# Walking through a minibinder's interface with ORF2 protein

The starting design is a helical minibinder of 75 residues, modelled against ORF2 protein from Gammaproteobacteria. The target sequence may represent only one domain of that protein.

Target: MTQPVQEPIQATDLNANLMSSKNKQGSKVVNPKTNQLSFGRIPSNNNGIPTGEIYLKLGFIGSGKMRTGAYGARHIWEKHKKDLNIESPEETPEVIANILKEGVDVLVNFEANHDPHRPVVLNTELGRVALSLYVEHGINAYSIVSAYGNKNAVGTVIGQLESPIINTPEN

Starting design: SLLAKLRERFSLKELAEHLNGEANPAIVKILDEAAIAEGGDGEEETDEAQDLRLARHYRIMHEVKREFEAYLASQ

Predicted complex (target, then binder):
Amino acid sequence: MTQPVQEPIQATDLNANLMSSKNKQGSKVVNPKTNQLSFGRIPSNNNGIPTGEIYLKLGFIGSGKMRTGAYGARHIWEKHKKDLNIESPEETPEVIANILKEGVDVLVNFEANHDPHRPVVLNTELGRVALSLYVEHGINAYSIVSAYGNKNAVGTVIGQLESPIINTPEN
Amino acid sequence: SLLAKLRERFSLKELAEHLNGEANPAIVKILDEAAIAEGGDGEEETDEAQDLRLARHYRIMHEVKREFEAYLASQ
């Protein structure tokens, strides 16, 4: 039995009740600047970091004092809305899309611990976005874990963010 | 396997609901125990340390999701 296809979430569907809920965590949020699911693409590079499309998922606000398992739009809104100057839930995807402009540097901190799960970081004057690599339908992709206004990311520039390629119809 | 540990405590429906639908705090806790998680009560972390912790949990969750999907396909 295949998993149900999760309907994409429009930015205009985001409200306080949805952001505080736990449902639909894996649903992708539509990029309001392009009306596509992808927020950008990690470029091909010589650093061993796979190319792949970047997706914002509705996510989870976290559990307990450590906010264990937090990621996505819910986490960013709950934890970082003041830092990113987000005034309403529906603005969350656009603020993230503004950070993820084509041409911004993609950084990886290879000198951090040797954790194979290290985040890929995009850092701009508008903010910072942290990504986690995953595989979807046999294809490498990146999930937006967090975003905040911190401009002091460290790491090796492995390339510049590219515009999305065609979204697959299987989503 | 982590999926096997989860299957001992949760139905396939509960696992599917967590992995794609409604987050289940009990499952989150088990996944966190499997991750290389920092801290305990009262610890402060930098944004980079938090990013790493959250990214690791996400990867662990997604690895379980991949195993779960493979299990379902084998049925």
């Amino acid at each position: 039995m295949t998993q149900p296809v999760q309907e994409p979430i429009q930015a205009t569907d985001l409200n306080a009740n949805l952001m505080s809920s736990k449902n639909k965590q894996g649903s992708k949020v539509v990029n309001p600047k392009t009306n596509q699911l992808s927020f950008g693409r990690i470029p091909s590079n010589n650093n061993g970091i796979p190319t792949g499309e970047i997706y914002l998922k509705l996510g989870f606000i976290g559990s307990g004092k450590m906010r264990t398992g937090a990621y996505g739009a819910r986490h960013i809104w709950e934890k970082h809305k003041k830092d990113l100057n987000i005034e309403s839930p529906e603005e969350t995807p656009e603020v993230i899309a503004n950070i993820l402009k084509e041409g911004v540097d993609v950084l990886v901190n290879f000198e951090a611990n040797h954790d194979p799960h290290r985040p890929v970081v995009l850092n701009t004057e508008l903010g910072r976005v942290a990504l986690s690599l995953y595989v979807e339908h046999g294809i490498n992709a990146y999930s937006i874990v967090s975003a905040y206004g911190n401009k002091n990311a460290v790491g090796t520039v492995i390339g510049q963010l590219e515009s999305p390629i065609i979204n697959t119809p299987e989503n | 396997s982590l999926l096997a540990k989860l299957r001992e405590r949760f139905s396939l429906k509960e696992l599917a609901e967590h992995l794609n639908g409604e987050a289940n705090p009990a499952i989150v806790k088990i996944l966190d125990e499997a991750a290389i998680a920092e801290g305990g009560d009262g610890e402060e972390e930098t944004d980079e340390a938090q990013d790493l912790r959250l990214a690791r949990h996400y990867r662990i969750m997604h690895e379980v999701k991949r195993e779960f999907e493979a299990y379902l396909a084998s049925q």

The binder's helix 4 lies across target strands bearing S132, Y134, S143 and Y148, and reaches the loops on either side. Binder helix 3 rests against target F60 and T68, while the end of helix 2 and the loop after it form backbone hydrogen bonds with target K22, K24 and Q25.

All structures and binding effects described here are computed, not measured. Each candidate carries mutations in the binder and is compared with the incumbent, the best design so far.

## R53→T and L54→I

Binder R53 touches target M66 and hydrogen-bonds to its backbone. L54 nestles against target A70, H75 and V145.

When both mutations enter the incumbent, predicted binding declines, and they are dropped. The candidate has no reliable placement on the target, so its contacts cannot be read. Threonine and isoleucine both branch at the β-carbon, which suits a helix less well and may contribute.

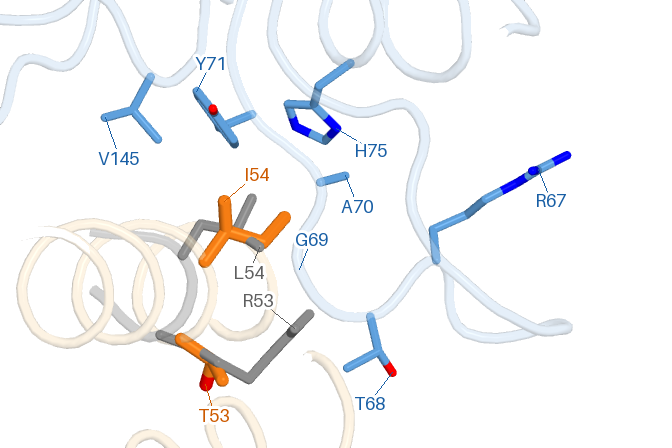
Close-up of R53→T and L54→I near target A70, H75 and V145, with old side chains in gray, new ones in orange and target residues in blue. Only one of the repeated predictions is pictured each time, with dashes for its possible hydrogen bonds; the text follows the consensus of the predictions, so the two can differ.

## L54→A and H62→D

Here L54, the neighbor of target A70, H75 and V145, changes along with H62, which lies against target Y134 and hydrogen-bonds to the backbone of V135.

Judged against the incumbent, the pair gives weaker predicted binding and is set aside. Again the binder's placement is uncertain. Alanine offers less nonpolar surface, and aspartate is a poor partner for an aromatic ring, so either could be responsible.

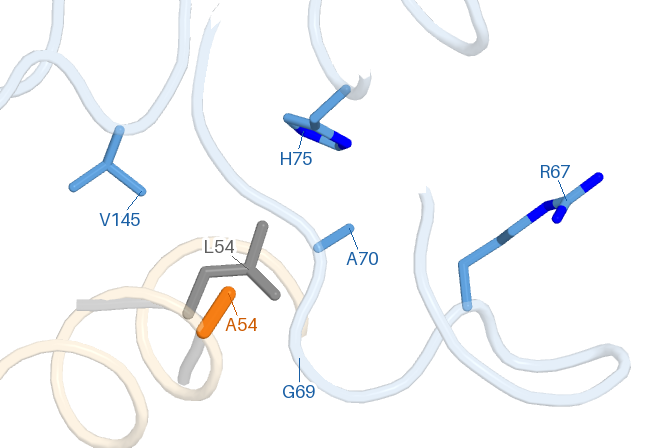
Close-up of L54→A near target A70, H75 and V145.

## D47→E and L52→A

Binder D47 rests against target Y148, and L52 against target P119.

The computed outcome is a complex of about the same stability, so the incumbent stays. E47 keeps the Y148 contact and adds a salt bridge to target R128, while A52 touches target H114. Elsewhere, binder R59 gains a salt bridge to target D115, but G21 loses its backbone bond to target Q25. Gains and losses may cancel.

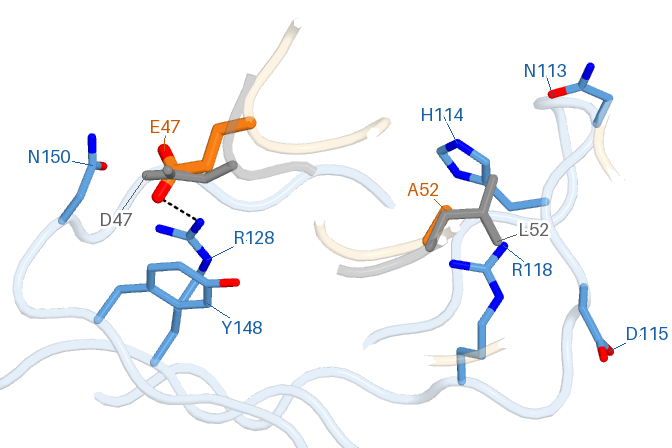
Close-up of D47→E and L52→A near target H114, R128 and Y148.

## R53→A and L54→T

This candidate changes R53, which holds target M66, and L54, which meets target A70, H75 and V145.

The pair looks very damaging to predicted binding and is discarded. No dependable binding arrangement emerges. Losing arginine's reach while putting a small polar group in leucine's place plausibly weakens this patch, although the two effects cannot be separated.

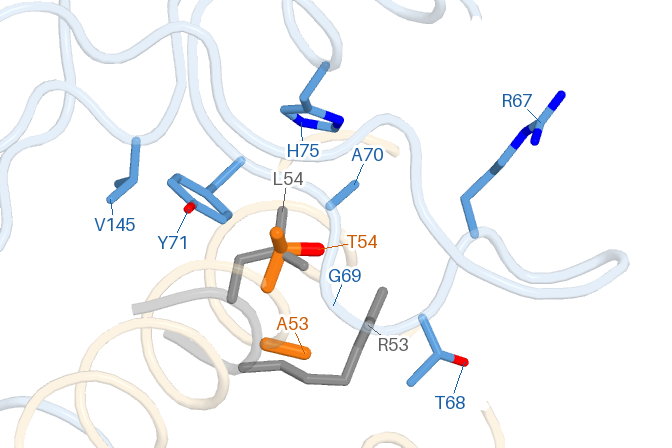
Close-up of R53→A and L54→T near target A70, H75 and V145.

## L52→Y

Binder L52, whose contact is target P119, changes alone to tyrosine.

With this mutation, predicted binding improves, and the candidate becomes the incumbent. Y52 lies against target A112, H114 and R118. Its broad ring probably covers more of this loop than leucine can, and aromatic rings are generally good partners for histidine and arginine.

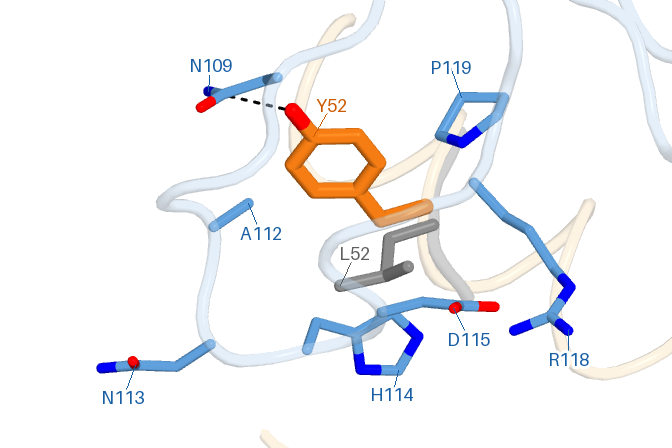
Close-up of L52→Y near target A112, H114, R118 and P119.

## A23→L

Binder A23, in the loop after helix 2, touches target F60 and shares a backbone hydrogen bond with target K22.

Relative to the incumbent, leucine lowers predicted binding and is not kept. L23 still touches F60, but the K22 bond disappears, as do the bonds from binder H18 and G21 to target Q25 and from G21 to target K24. The bulkier side chain probably pushes the two backbones out of alignment.

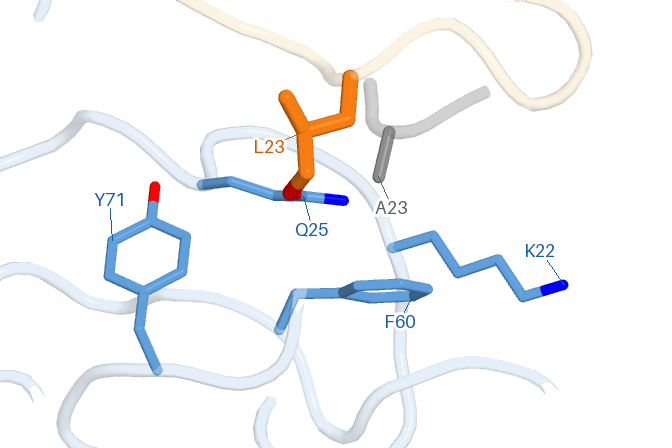
Close-up of A23→L near target K22, Q25 and F60.

## D51→E

Binder D51 sits against target A130 and Y148, and hydrogen-bonds to the latter.

The result is essentially no change in the complex's predicted stability, so aspartate remains. E51 still touches Y148 but now hydrogen-bonds to target H75, H80 and S146, while binder R53 lets go of target M66. This polar patch seems to offer enough partners for an acid of either length.

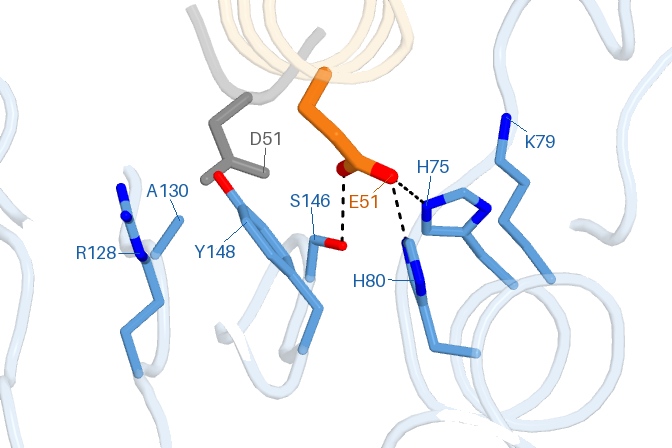
Close-up of D51→E near target H75, H80, S146 and Y148.

## L54→A and Y58→H

In the incumbent, L54 touches target A70 and H75. Y58 is surrounded by target Y71, S132, Y134 and S143, and hydrogen-bonds to target K57 and S143.

This combination appears to hurt predicted binding severely and is rejected. A54 only grazes A70. H58 keeps the S143 bond and much of the packing but loses K57, which binder H62 picks up. Shrinking both side chains likely leaves the middle of the interface underfilled, though neither can be blamed alone.

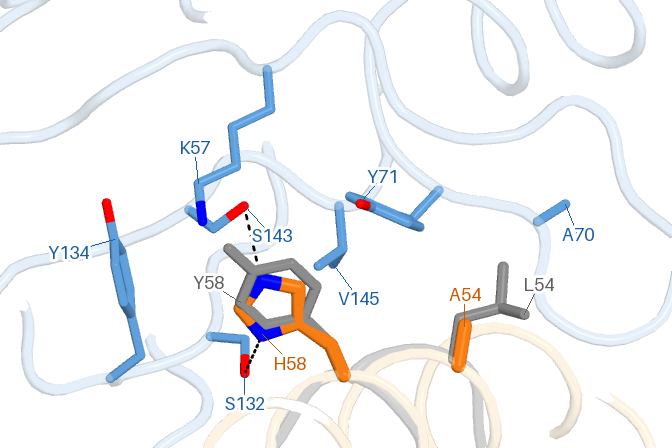
Close-up of L54→A and Y58→H near target K57, A70, Y71 and S143.

## Y52→G

Binder Y52 covers target A112, H114 and R118.

When glycine replaces it, predicted binding falls, so tyrosine stays. G52 makes just a backbone hydrogen bond to R118, and the binder's loop loses backbone pairing with target K22, K24 and Q25. Losing the ring probably matters, as may glycine's tendency to loosen a helix.

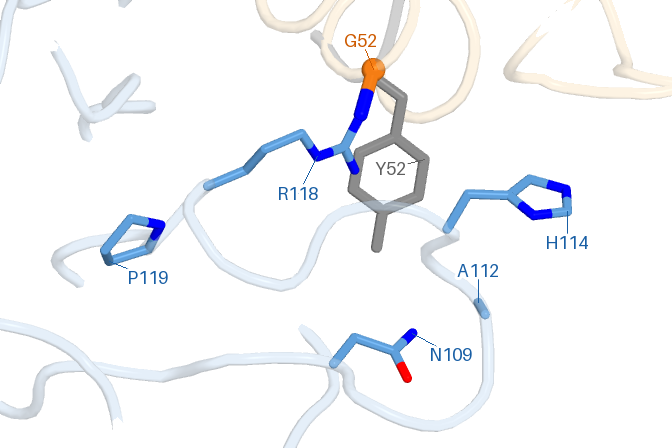
Close-up of Y52→G near target A112, H114 and R118.

## G42→S and R59→S

Binder G42 lies in a loop with no lasting target contact. R59, on helix 4, only brushes target S132 in this incumbent.

Compared with the incumbent, the pair greatly strengthens predicted binding, and both mutations are carried forward. S42 also stays clear of the target, while S59 touches and hydrogen-bonds to target H117. The binder settles into a different position: L19 gains backbone bonds to target G26 and Y71, and N20 to target Q25. Meanwhile, Y52 leaves target A112, and the bonds from D51 to target Y148 and R53 to target M66 are lost.

Removing a long, little-used arginine may let helix 4 seat better. However, replacing glycine could also reshape the loop, so the gain belongs to the pair.

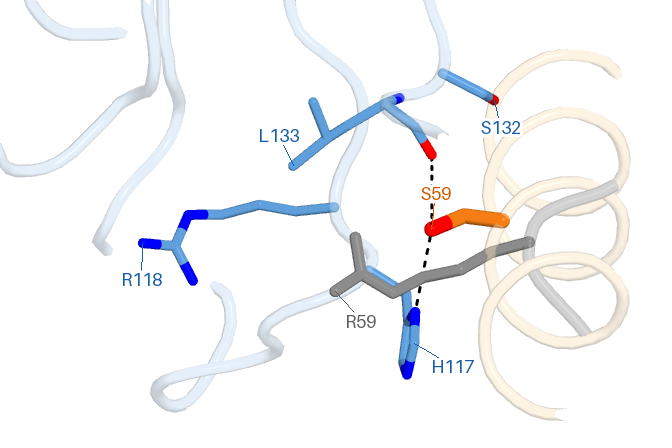
Close-up of R59→S near target H117 and S132.

## A23→Y

In the new incumbent, A23 still touches target F60 and pairs its backbone with target K22.

The computed effect of tyrosine is a strongly destabilized complex, and alanine is retained. Y23 touches K22 and F60 and hydrogen-bonds to target S63. Yet its backbone bond to K22 is gone, along with those from binder N20 to target Q25 and G26. As with leucine, extra bulk seems to cost backbone pairing that new side-chain contacts cannot repay.

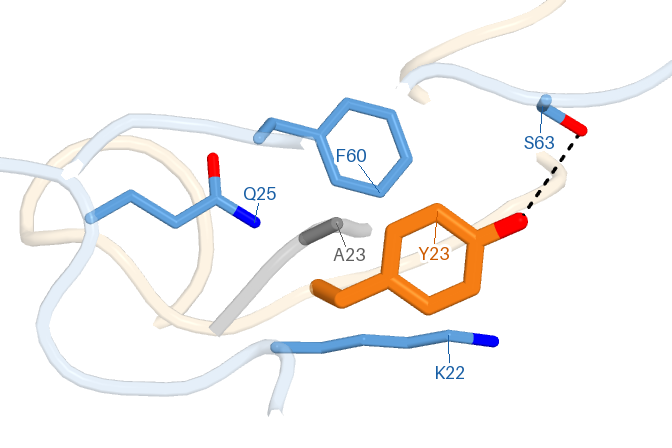
Close-up of A23→Y near target K22, F60 and S63.

## E22→V and D41→Y

Both binder residues lie in loops. E22 skims target K22, N23 and Q25, and D41 makes only faint contact with target M66.

Together the mutations look highly detrimental to predicted binding, and neither is kept. V22 rests against N23 and Y41 against M66, but binder L19 loses its bonds to target G26 and Y71, and N20 its backbone pairing with Q25. That loss may explain the drop, although which mutation causes it is unclear.

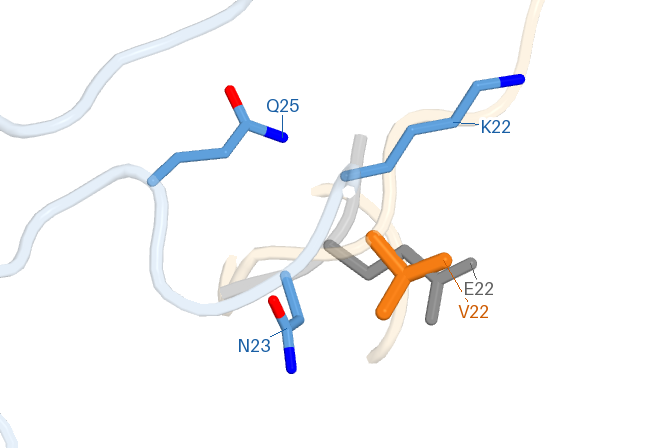
Close-up of E22→V near target K22, N23 and Q25.

## R66→A

Binder R66, toward the far end of helix 4, leans on target V135.

With alanine here, predicted binding holds about steady, and the incumbent is unchanged. A66 makes no consistent contact with the target, suggesting that this peripheral packing contributes little.

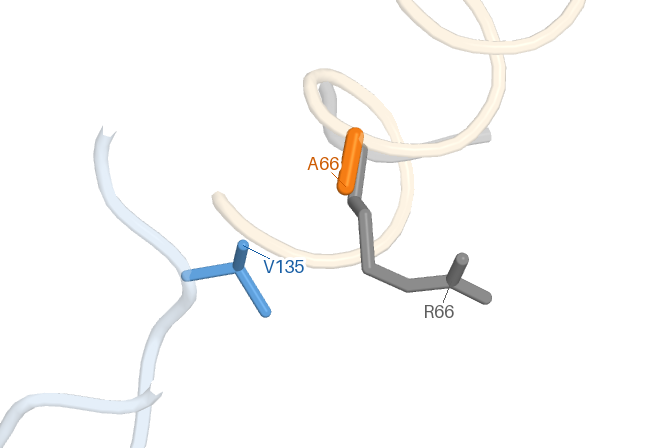
Close-up of R66→A near target V135.

## L54→I and R56→N

L54 now touches target G69 and A70. R56 lies along target D115 and H117 and forms a salt bridge with D115.

Set against the incumbent, this candidate has diminished predicted binding and is passed over. I54 meets target Y71, H75 and V145, while N56 scarcely reaches D115 or H117. Binder A55 also loses touch with V145. The missing salt bridge is a plausible cause, but so is isoleucine's different shape.

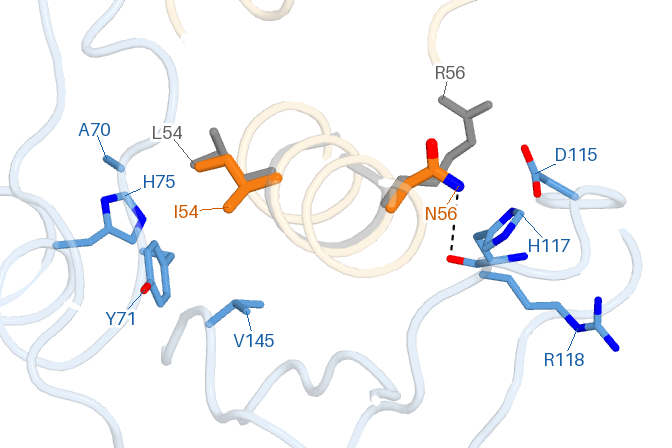
Close-up of L54→I and R56→N near target Y71, H75, D115, H117 and V145.

## A55→G

Binder A55 fits against target P119 and V145, and its backbone hydrogen-bonds to target S132.

The modelled outcome is a much less stable complex, so alanine stays. G55 retains the S132 bond but loses the packing, and binder A35 and I36 part from target M66. The methyl group probably fills a snug space while helping to keep the helix firm.

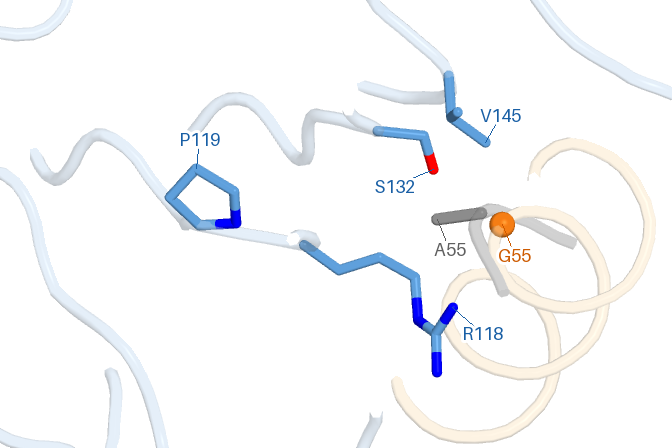
Close-up of A55→G near target P119, S132 and V145.

## The resulting design

The best design carries G42→S, L52→Y and R59→S. Its predicted binding is far better than that of the starting design, and its interface is modelled with confidence.

Final design: SLLAKLRERFSLKELAEHLNGEANPAIVKILDEAAIAEGGDSEEETDEAQDYRLARHYSIMHEVKREFEAYLASQ

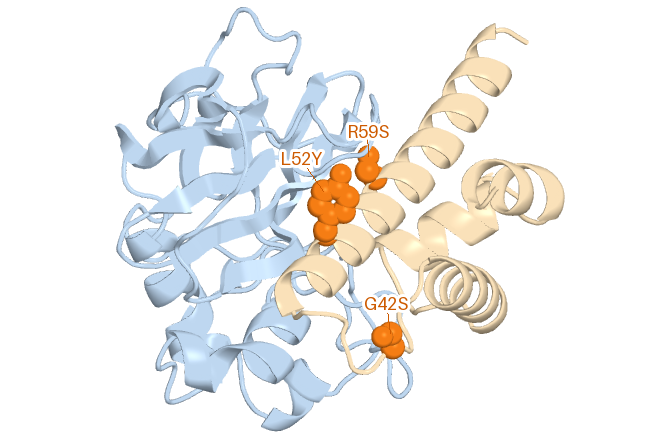
The whole final complex, with the target in pale blue, the binder in pale orange and side chains that differ from the start as orange spheres.

## What this target wants from a binder

The predictions favor a well-seated helix 4, with tyrosine at binder position 52 against the target loop around R118 and alanine at 55 against target P119 and V145. Glycine fares worse at both. They also support keeping L54 by target G69 and A70, Y58 bonded to target K57 and S143, and R56 paired with target D115, though these were only changed alongside other residues. Every candidate altering L54 is predicted to bind less well.

Serine at 59, beside target H117, is favored in combination with serine at 42. Position 51 appears to accept either acid near target H75, H80 and S146, and position 66 tolerates alanine.

The other favored anchor is backbone pairing between binder residues 19 to 23 and the target loop from K22 to G26. Keep position 23 small, and avoid added bulk that wins side-chain contacts at the expense of those backbone hydrogen bonds.